User: The target is an Ig-like domain-containing protein from Methanobrevibacter.

Target sequence: KLNINLEPGEYILTATDPLTGLQMSYNITVLPVLFADNLEMKYKDGSTFNTLVLNGEGKPLANAKVTFNVNGVFYTKYSNSSGIAKLNINLMAGEYIITSEYDGMRISNTITIKD

Starting nanobody, numbered sequentially: EVQLVESGGGLVQPGGSLRLSCAASGFTFSGPYRIHWVRRAPGKGEELVARIPTFAGNTYYADSVKGRFTISADISKNTAYLQMNSLRVEDTAVYYCARSRIGTGYYSGDDDYDHWGQGTLVTVSS

In silico complex, binder last:
């Protein structure tokens, strides 16, 4: 049994049959499921920060609960039928780190807001 | 087979507007990709004009075009657009759309373009 909290990457799983003692080794690839780009915007220009959520087969995942953390404040959004969770950005000019989280997986990006 | 096809270039007077289109095939915009508009003028290297994830949002613009150009992506049409307003003579260039893949290992900033369109000429002249 594999712990699904692993970071994306390549792993080797070795399984042992408790009755026979037979061991089998498997290569496991953990694929990324969250994707986003950094955002550069002007203050109050109506920009959104979009994060794409895919399932384990690389297809858009609808209704995924995505939690955004911006400047220590948490916002919950659900992905749409195209797998996109959106957060409207209304912060003052400056640079911020935004973290998108889904199902224990996390990515971080920058938001740059100019006057 | 991934293909990008630009259209919408032409001759326009200073102050005018054009809308470029980049129709994509061989991949879906509801995936981890970006579309870039890159321009090349005679005697100059390539300049990144604007960038957008194919799933929209999270835009970037070069300082030279901010406030005048708007990039967009339409998942349902598998097409990206560049709306160019208040055009200037110095915007004259061949405009290309190019694709890149969003981040190896979750970190963005990878500008390796893996597919290019044929380019569309924009001429801004009195």
């Amino acid at each position: 049994k594999l712990n699904i909290n692993l970071e994306p990457g390549e792993y080797i799983l070795t399984a042992t049959d408790p009755l026979t003692g037979l061991q089998m080794s498997y290569n496991i690839t953990v694929l990324p499921v969250l994707f986003a780009d950094n955002l550069e915007m002007k203050y109050k220009d109506g920009s959104t920060f979009n994060t794409l959520v895919l399932n384990g087969e690389g297809k858009p995942l609808a209704n995924a609960k995505v939690t955004f953390n911006v400047n220590g404040v948490f916002y919950t959004k659900y992905s749409n039928s195209s797998g996109i969770a959106k957060l409207n950005i209304n912060l003052m000019a400056g640079e911020y780190i935004i973290t998108s989280e889904y199902d224990g997986m996390r990515i971080s990006n920058t938001i740059t807001i100019k006057d | 087979e991934v293909q990008l096809v630009e259209s919408g270039g032409g001759l326009v007077q200073p102050g005018g507007s054009l809308r470029l289109s980049c129709a994509a095939s061989g991949f879906t915009f509801s995936g981890p990709y970006r579309i870039h508009w890159v321009r090349r003028a005679p005697g100059k290297g390539e300049e990144l004009v604007a960038r957008i994830p194919t799933f929209a949002g999270n835009t970037y613009y070069a300082d030279s075009v901010k406030g005048r150009f708007t990039i967009s992506a339409d998942i349902s049409k598998n097409t990206a657009y560049l709306q160019m307003n208040s055009l200037r003579v110095e915007d004259t260039a061949v405009y290309y759309c190019a694709r890149s893949r969003i981040g190896t290992g979750y970190y963005s900033g990878d500008d390796d373009y893996d597919h290019w369109g044929q380019g569309t000429l924009v001429t801004v002249s009195s």

All binding effects and structures here come from a prediction model, not a laboratory test.

Briefly: G31L+A56S+I102L and binding?

Expert: No real effect is predicted, so the start remains the baseline. Leu102 in CDR3 extends its contact from the target's Phe35 to Ala36 and Asp37. Leu31 only grazes the target, and Ser56 keeps the backbone hydrogen bond to its Asn50.

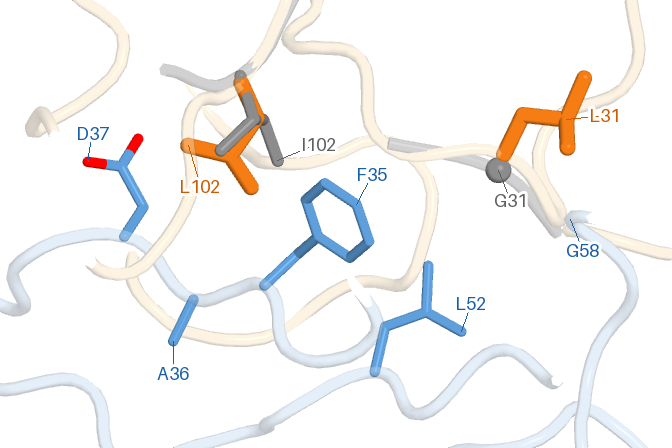
I102L and G31L, old side chains gray and new ones orange, with target Phe35, Asp37 and Leu52 in blue. These views use one predicted model apiece and draw its polar contacts as dashes; a bond that most other predictions lack is treated as absent in the text.

User: Could S30N+P53S+I102L boost affinity?

Expert: No, predicted binding stays level, and the baseline stands. Ser53 adds a hydrogen bond to the target's Asp37, and Leu102 trades target Phe35 for Asp37, while Asn30 stays peripheral. Binder Phe55 and Asn58 each lose a backbone hydrogen bond, possibly offsetting the gain.

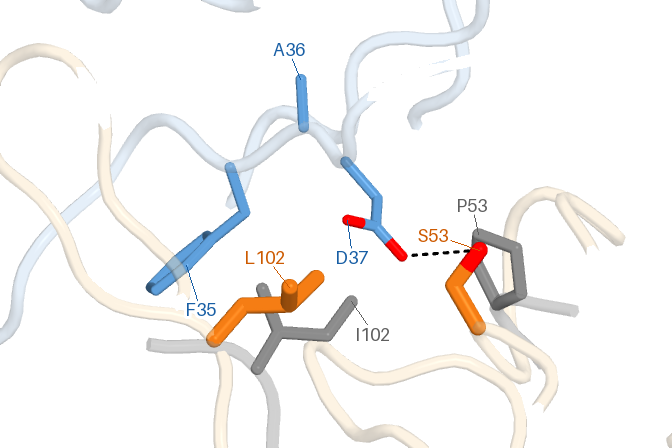
I102L and P53S beside target Phe35, Ala36 and Asp37.

User: Is the T28L+P53Q variant a stronger binder?

Expert: No, it's predicted to be weaker. Position 28 has no stable contact either way. Gln53 hydrogen-bonds to the target's Asp37, but the pose shifts, and binder Phe55 and Ala56 lose their backbone bonds to target Asn50. Glutamine may be too long for a spot that accepts proline or serine.

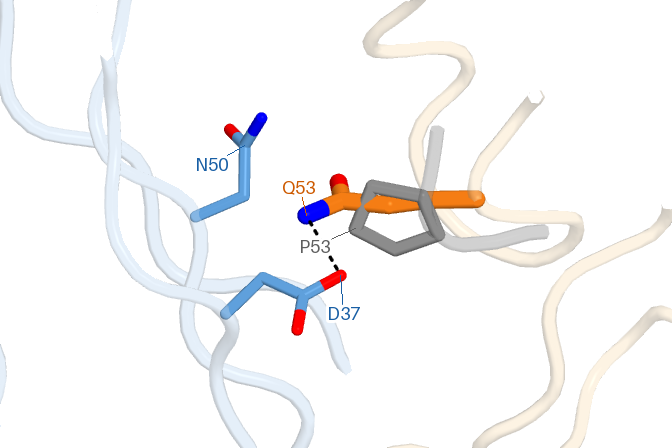
P53Q with target Asp37 and Asn50.

User: Briefly: G31L+Y33F+A56T and binding?

Expert: Predicted binding suffers badly, with no reliable placement. In the baseline, Gly31 skims target Leu52, Tyr33 has no lasting contact, and Ala56's backbone bonds to target Asn50. Since Leu31 is tolerated in another combination, branched Thr56 or the missing tyrosine hydroxyl may disturb the loops.

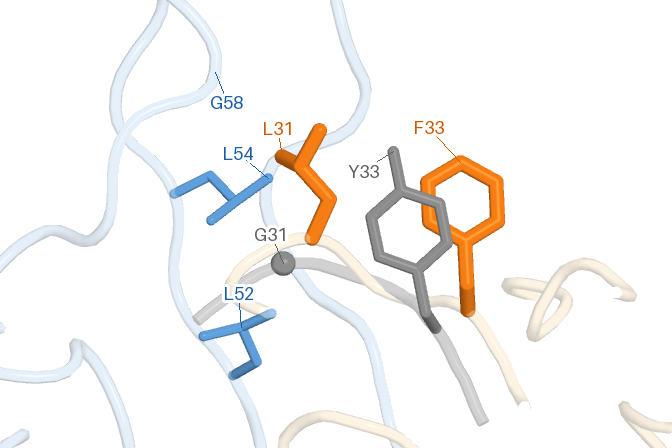
G31L and Y33F near target Leu52, Leu54 and Gly58.

User: Could F55W+N58S+Y106N boost affinity?

Expert: No, it's expected to reduce binding. Trp55 keeps the target's Leu52 and Ile84 and reaches Phe35, but loses Asn50. The shorter Ser58 bonds to the target backbone at Asn38 instead of Asp37 and Asn50. Position 106 stays uninvolved, so the altered CDR2 grip is the likelier cause.

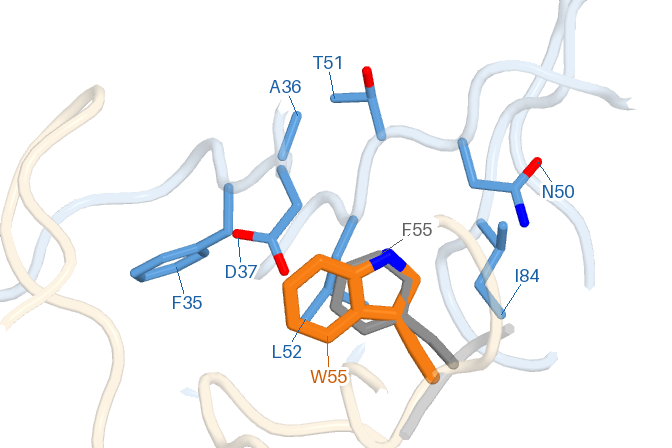
F55W among target Phe35, Asn50, Leu52 and Ile84.

User: Is the R34S+N58S variant a stronger binder?

Expert: No, it's modelled as far weaker, without a convincing pose. Binder Arg34 normally forms a salt bridge with target Asp37, whose backbone also bonds to binder Asn58. Serine lacks both arginine's charge and asparagine's reach, so either loss could matter.

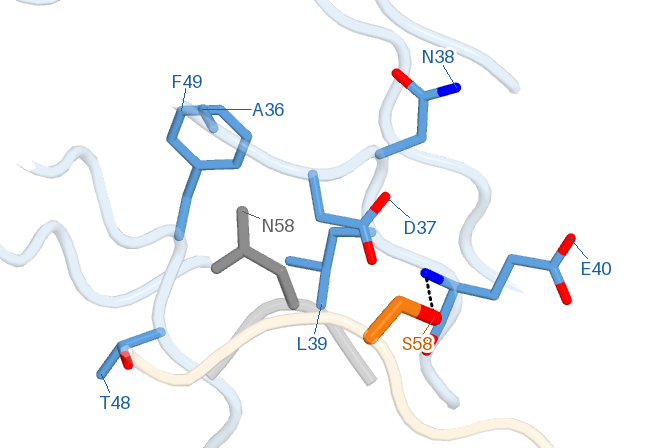
N58S with target Asp37, Asn38 and Phe49.

User: Briefly: N58Q+T59D and binding?

Expert: It improves predicted binding and becomes the baseline. Gln58 keeps the hydrogen bonds to the target backbone at Asp37 and Asn50 and also lies against Asn38 and Leu39. Asp59 gives up a backbone bond to target Glu40, which also loses its salt bridge with binder Lys66. Glutamine's extra reach plausibly outweighs those losses, though neither mutation appears alone.

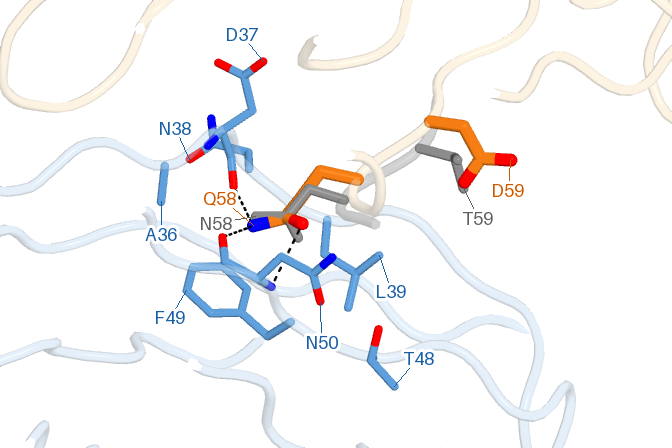
N58Q and T59D beside target Asp37, Asn38, Leu39 and Asn50.

User: Could R34W+G57E+I102Y boost affinity?

Expert: No, computed binding drops sharply, leaving no dependable pose. Trp34 cannot keep the salt bridge to target Asp37, Glu57 adds bulk and charge where glycine brushes target Thr48 and Asn50, and Tyr102 enlarges the residue against target Phe35. Any of these could contribute.

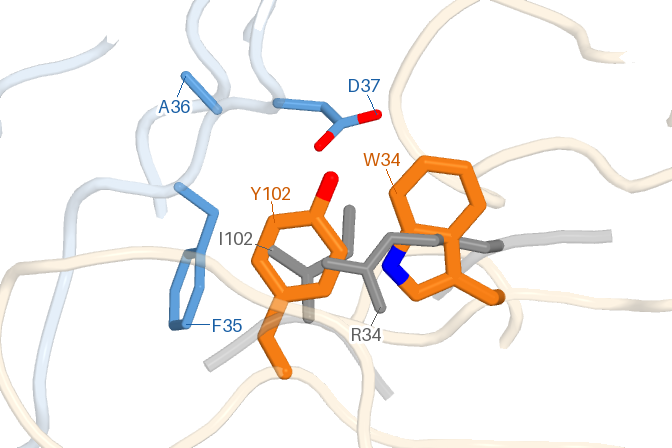
I102Y and R34W with target Phe35, Ala36 and Asp37.

User: Is the F55L+G103W variant a stronger binder?

Expert: No, it's predicted to be much weaker and cannot be placed reliably. Phe55 rests against the target's Asn50, Leu52 and Ile84, a patch leucine may cover poorly. Gly103 has no stable contact, but tryptophan there could reshape CDR3.

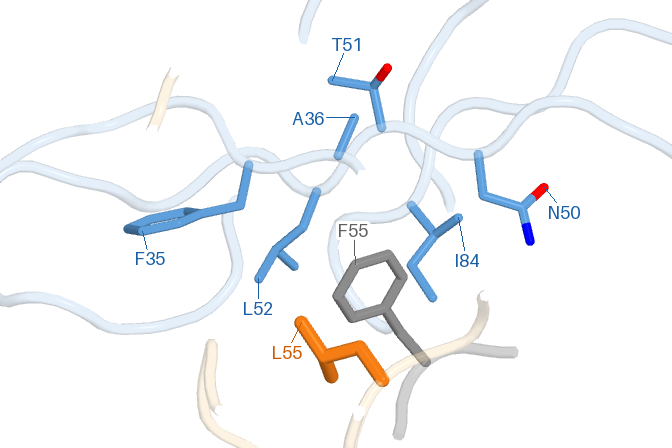
F55L facing target Asn50, Leu52 and Ile84.

User: Briefly: F55V+Y106S and binding?

Expert: It severely impairs modelled binding, and the pose becomes uncertain. Tyr106 has no steady partner on the target, so suspicion falls on Val55, which is hydrophobic but probably too short to span target Leu52 and Ile84 as phenylalanine does.

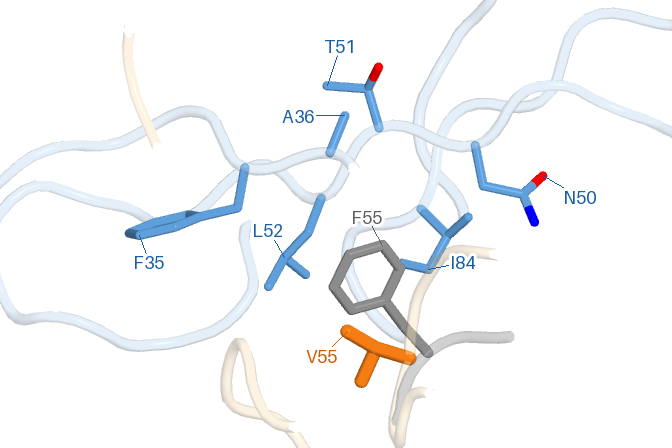
F55V facing target Asn50, Leu52 and Ile84.

User: Could I102Y+Y106D boost affinity?

Expert: No, predicted binding falls steeply, with no trustworthy pose. Tyrosine may not fit where Ile102 meets target Phe35. Position 106 makes no lasting contact, though an added negative charge could be unwelcome near a target face bearing Asp37 and Glu40.

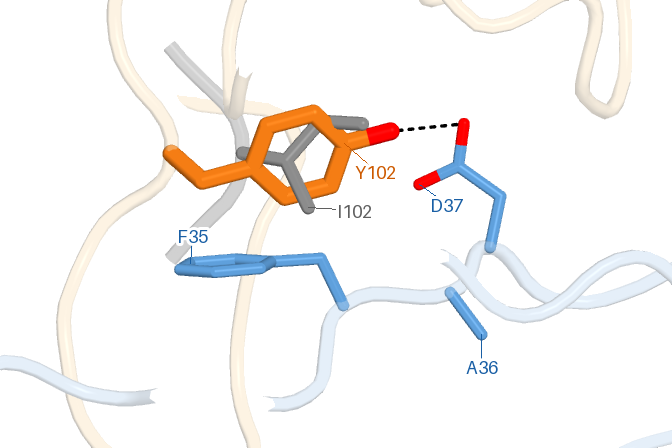
I102Y beside target Phe35, Ala36 and Asp37.

User: Is the G31A+Y106N+Y107R variant a stronger binder?

Expert: Yes, it's predicted to be stronger and becomes the baseline. Ala31, like glycine, only grazes target Leu52, and positions 106 and 107 have no stable contact before or after. Binder Pro32 now packs against Leu52, perhaps because alanine steadies CDR1, but the contacts don't reveal which mutation helps.

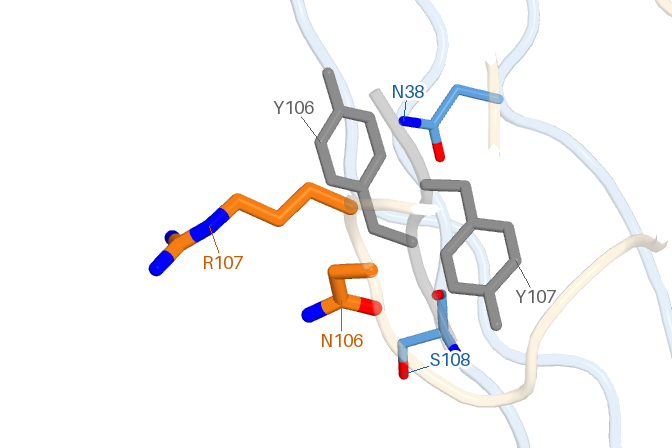
Y106N and Y107R with the target's Asn38 and Ser108.

User: Briefly: S30R+P32G and binding?

Expert: It greatly impairs predicted binding, and no clear pose emerges. Ser30 sits against target Pro60 and hydrogen-bonds to the backbone of target Ser82, where arginine may be too large. Gly32 removes the ring that touches target Phe35 and Leu52 and probably loosens CDR1.

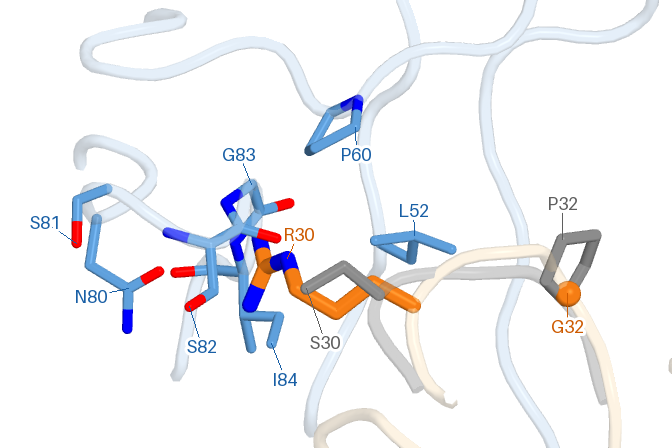
S30R and P32G laid onto the baseline's pose, near target Leu52, Pro60 and Ser82.

User: Could P32L+T104A boost affinity?

Expert: No, a large loss is predicted, with the placement unresolved. Leu32 offers the target's Phe35 and Leu52 a hydrophobic side chain, so proline's shape or rigidity may be what is missing. However, Ala104 also trims a side chain that touches the target's own Pro32.

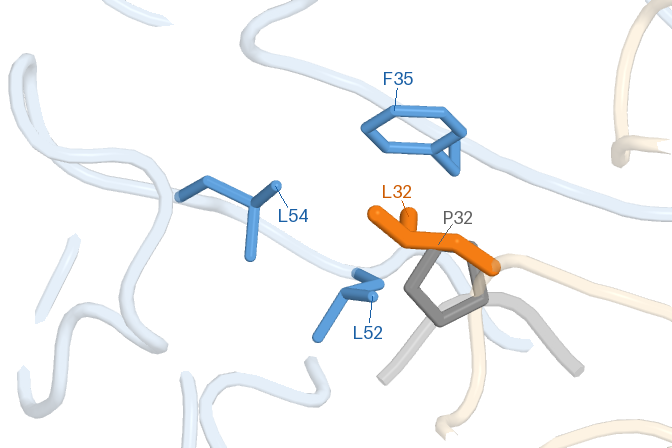
P32L with target Phe35, Leu52 and Leu54.

User: Is the A56S+Q58N+D59T variant a stronger binder?

Expert: No, it's computed to be far weaker. Ser56 touches target Asn50 but loses the backbone bond to it. Asn58 bonds to the target backbone at Asp37 and Asn38, letting go of Phe49 and Asn50, and Thr59 loses even the faint contact with target Glu40. Restoring the starting residues at 58 and 59 plausibly undoes the earlier gain, though Ser56 may share the blame.

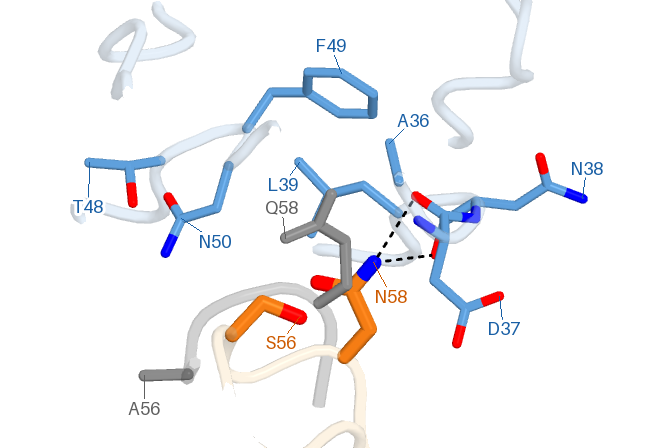
Q58N and A56S beside target Asp37, Asn38, Phe49 and Asn50.

User: Which design is best overall?

Expert: The one carrying G31A+N58Q+T59D+Y106N+Y107R. It is predicted to bind far better than the start, with moderate confidence in its interface.

Final sequence: EVQLVESGGGLVQPGGSLRLSCAASGFTFSAPYRIHWVRRAPGKGEELVARIPTFAGQDYYADSVKGRFTISADISKNTAYLQMNSLRVEDTAVYYCARSRIGTGNRSGDDDYDHWGQGTLVTVSS

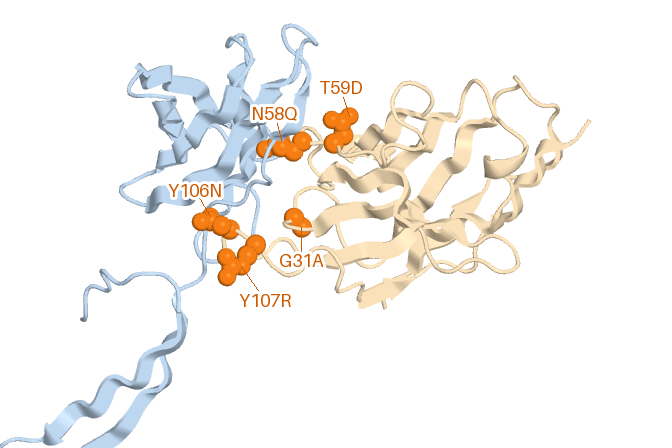
The final complex, target pale blue and binder pale orange, with side chains that differ from the start as orange spheres.

User: What does this target want from a binder?

Expert: The predictions favor a grip built mainly from CDR1 and CDR2. Its polar part is a positive Arg34 paired with target Asp37, a long amide, Gln58, reaching the target backbone at Asp37 and Asn50, and backbone bonds from binder 55 and 56 to Asn50. Its hydrophobic part is Phe55 on target Leu52 and Ile84, and rigid Pro32 on target Phe35 and Leu52. Compact residues suit binder positions 30, 53 and 56, while Ala31, Asp59, Asn106 and Arg107 accompany gains without a clear direct role.

The predictions disfavor variants that replace binder Pro32, Arg34 or Phe55, shorten 58, or put glutamine at 53 or tyrosine at 102. Because the mutations come in combinations, each preference remains an inference.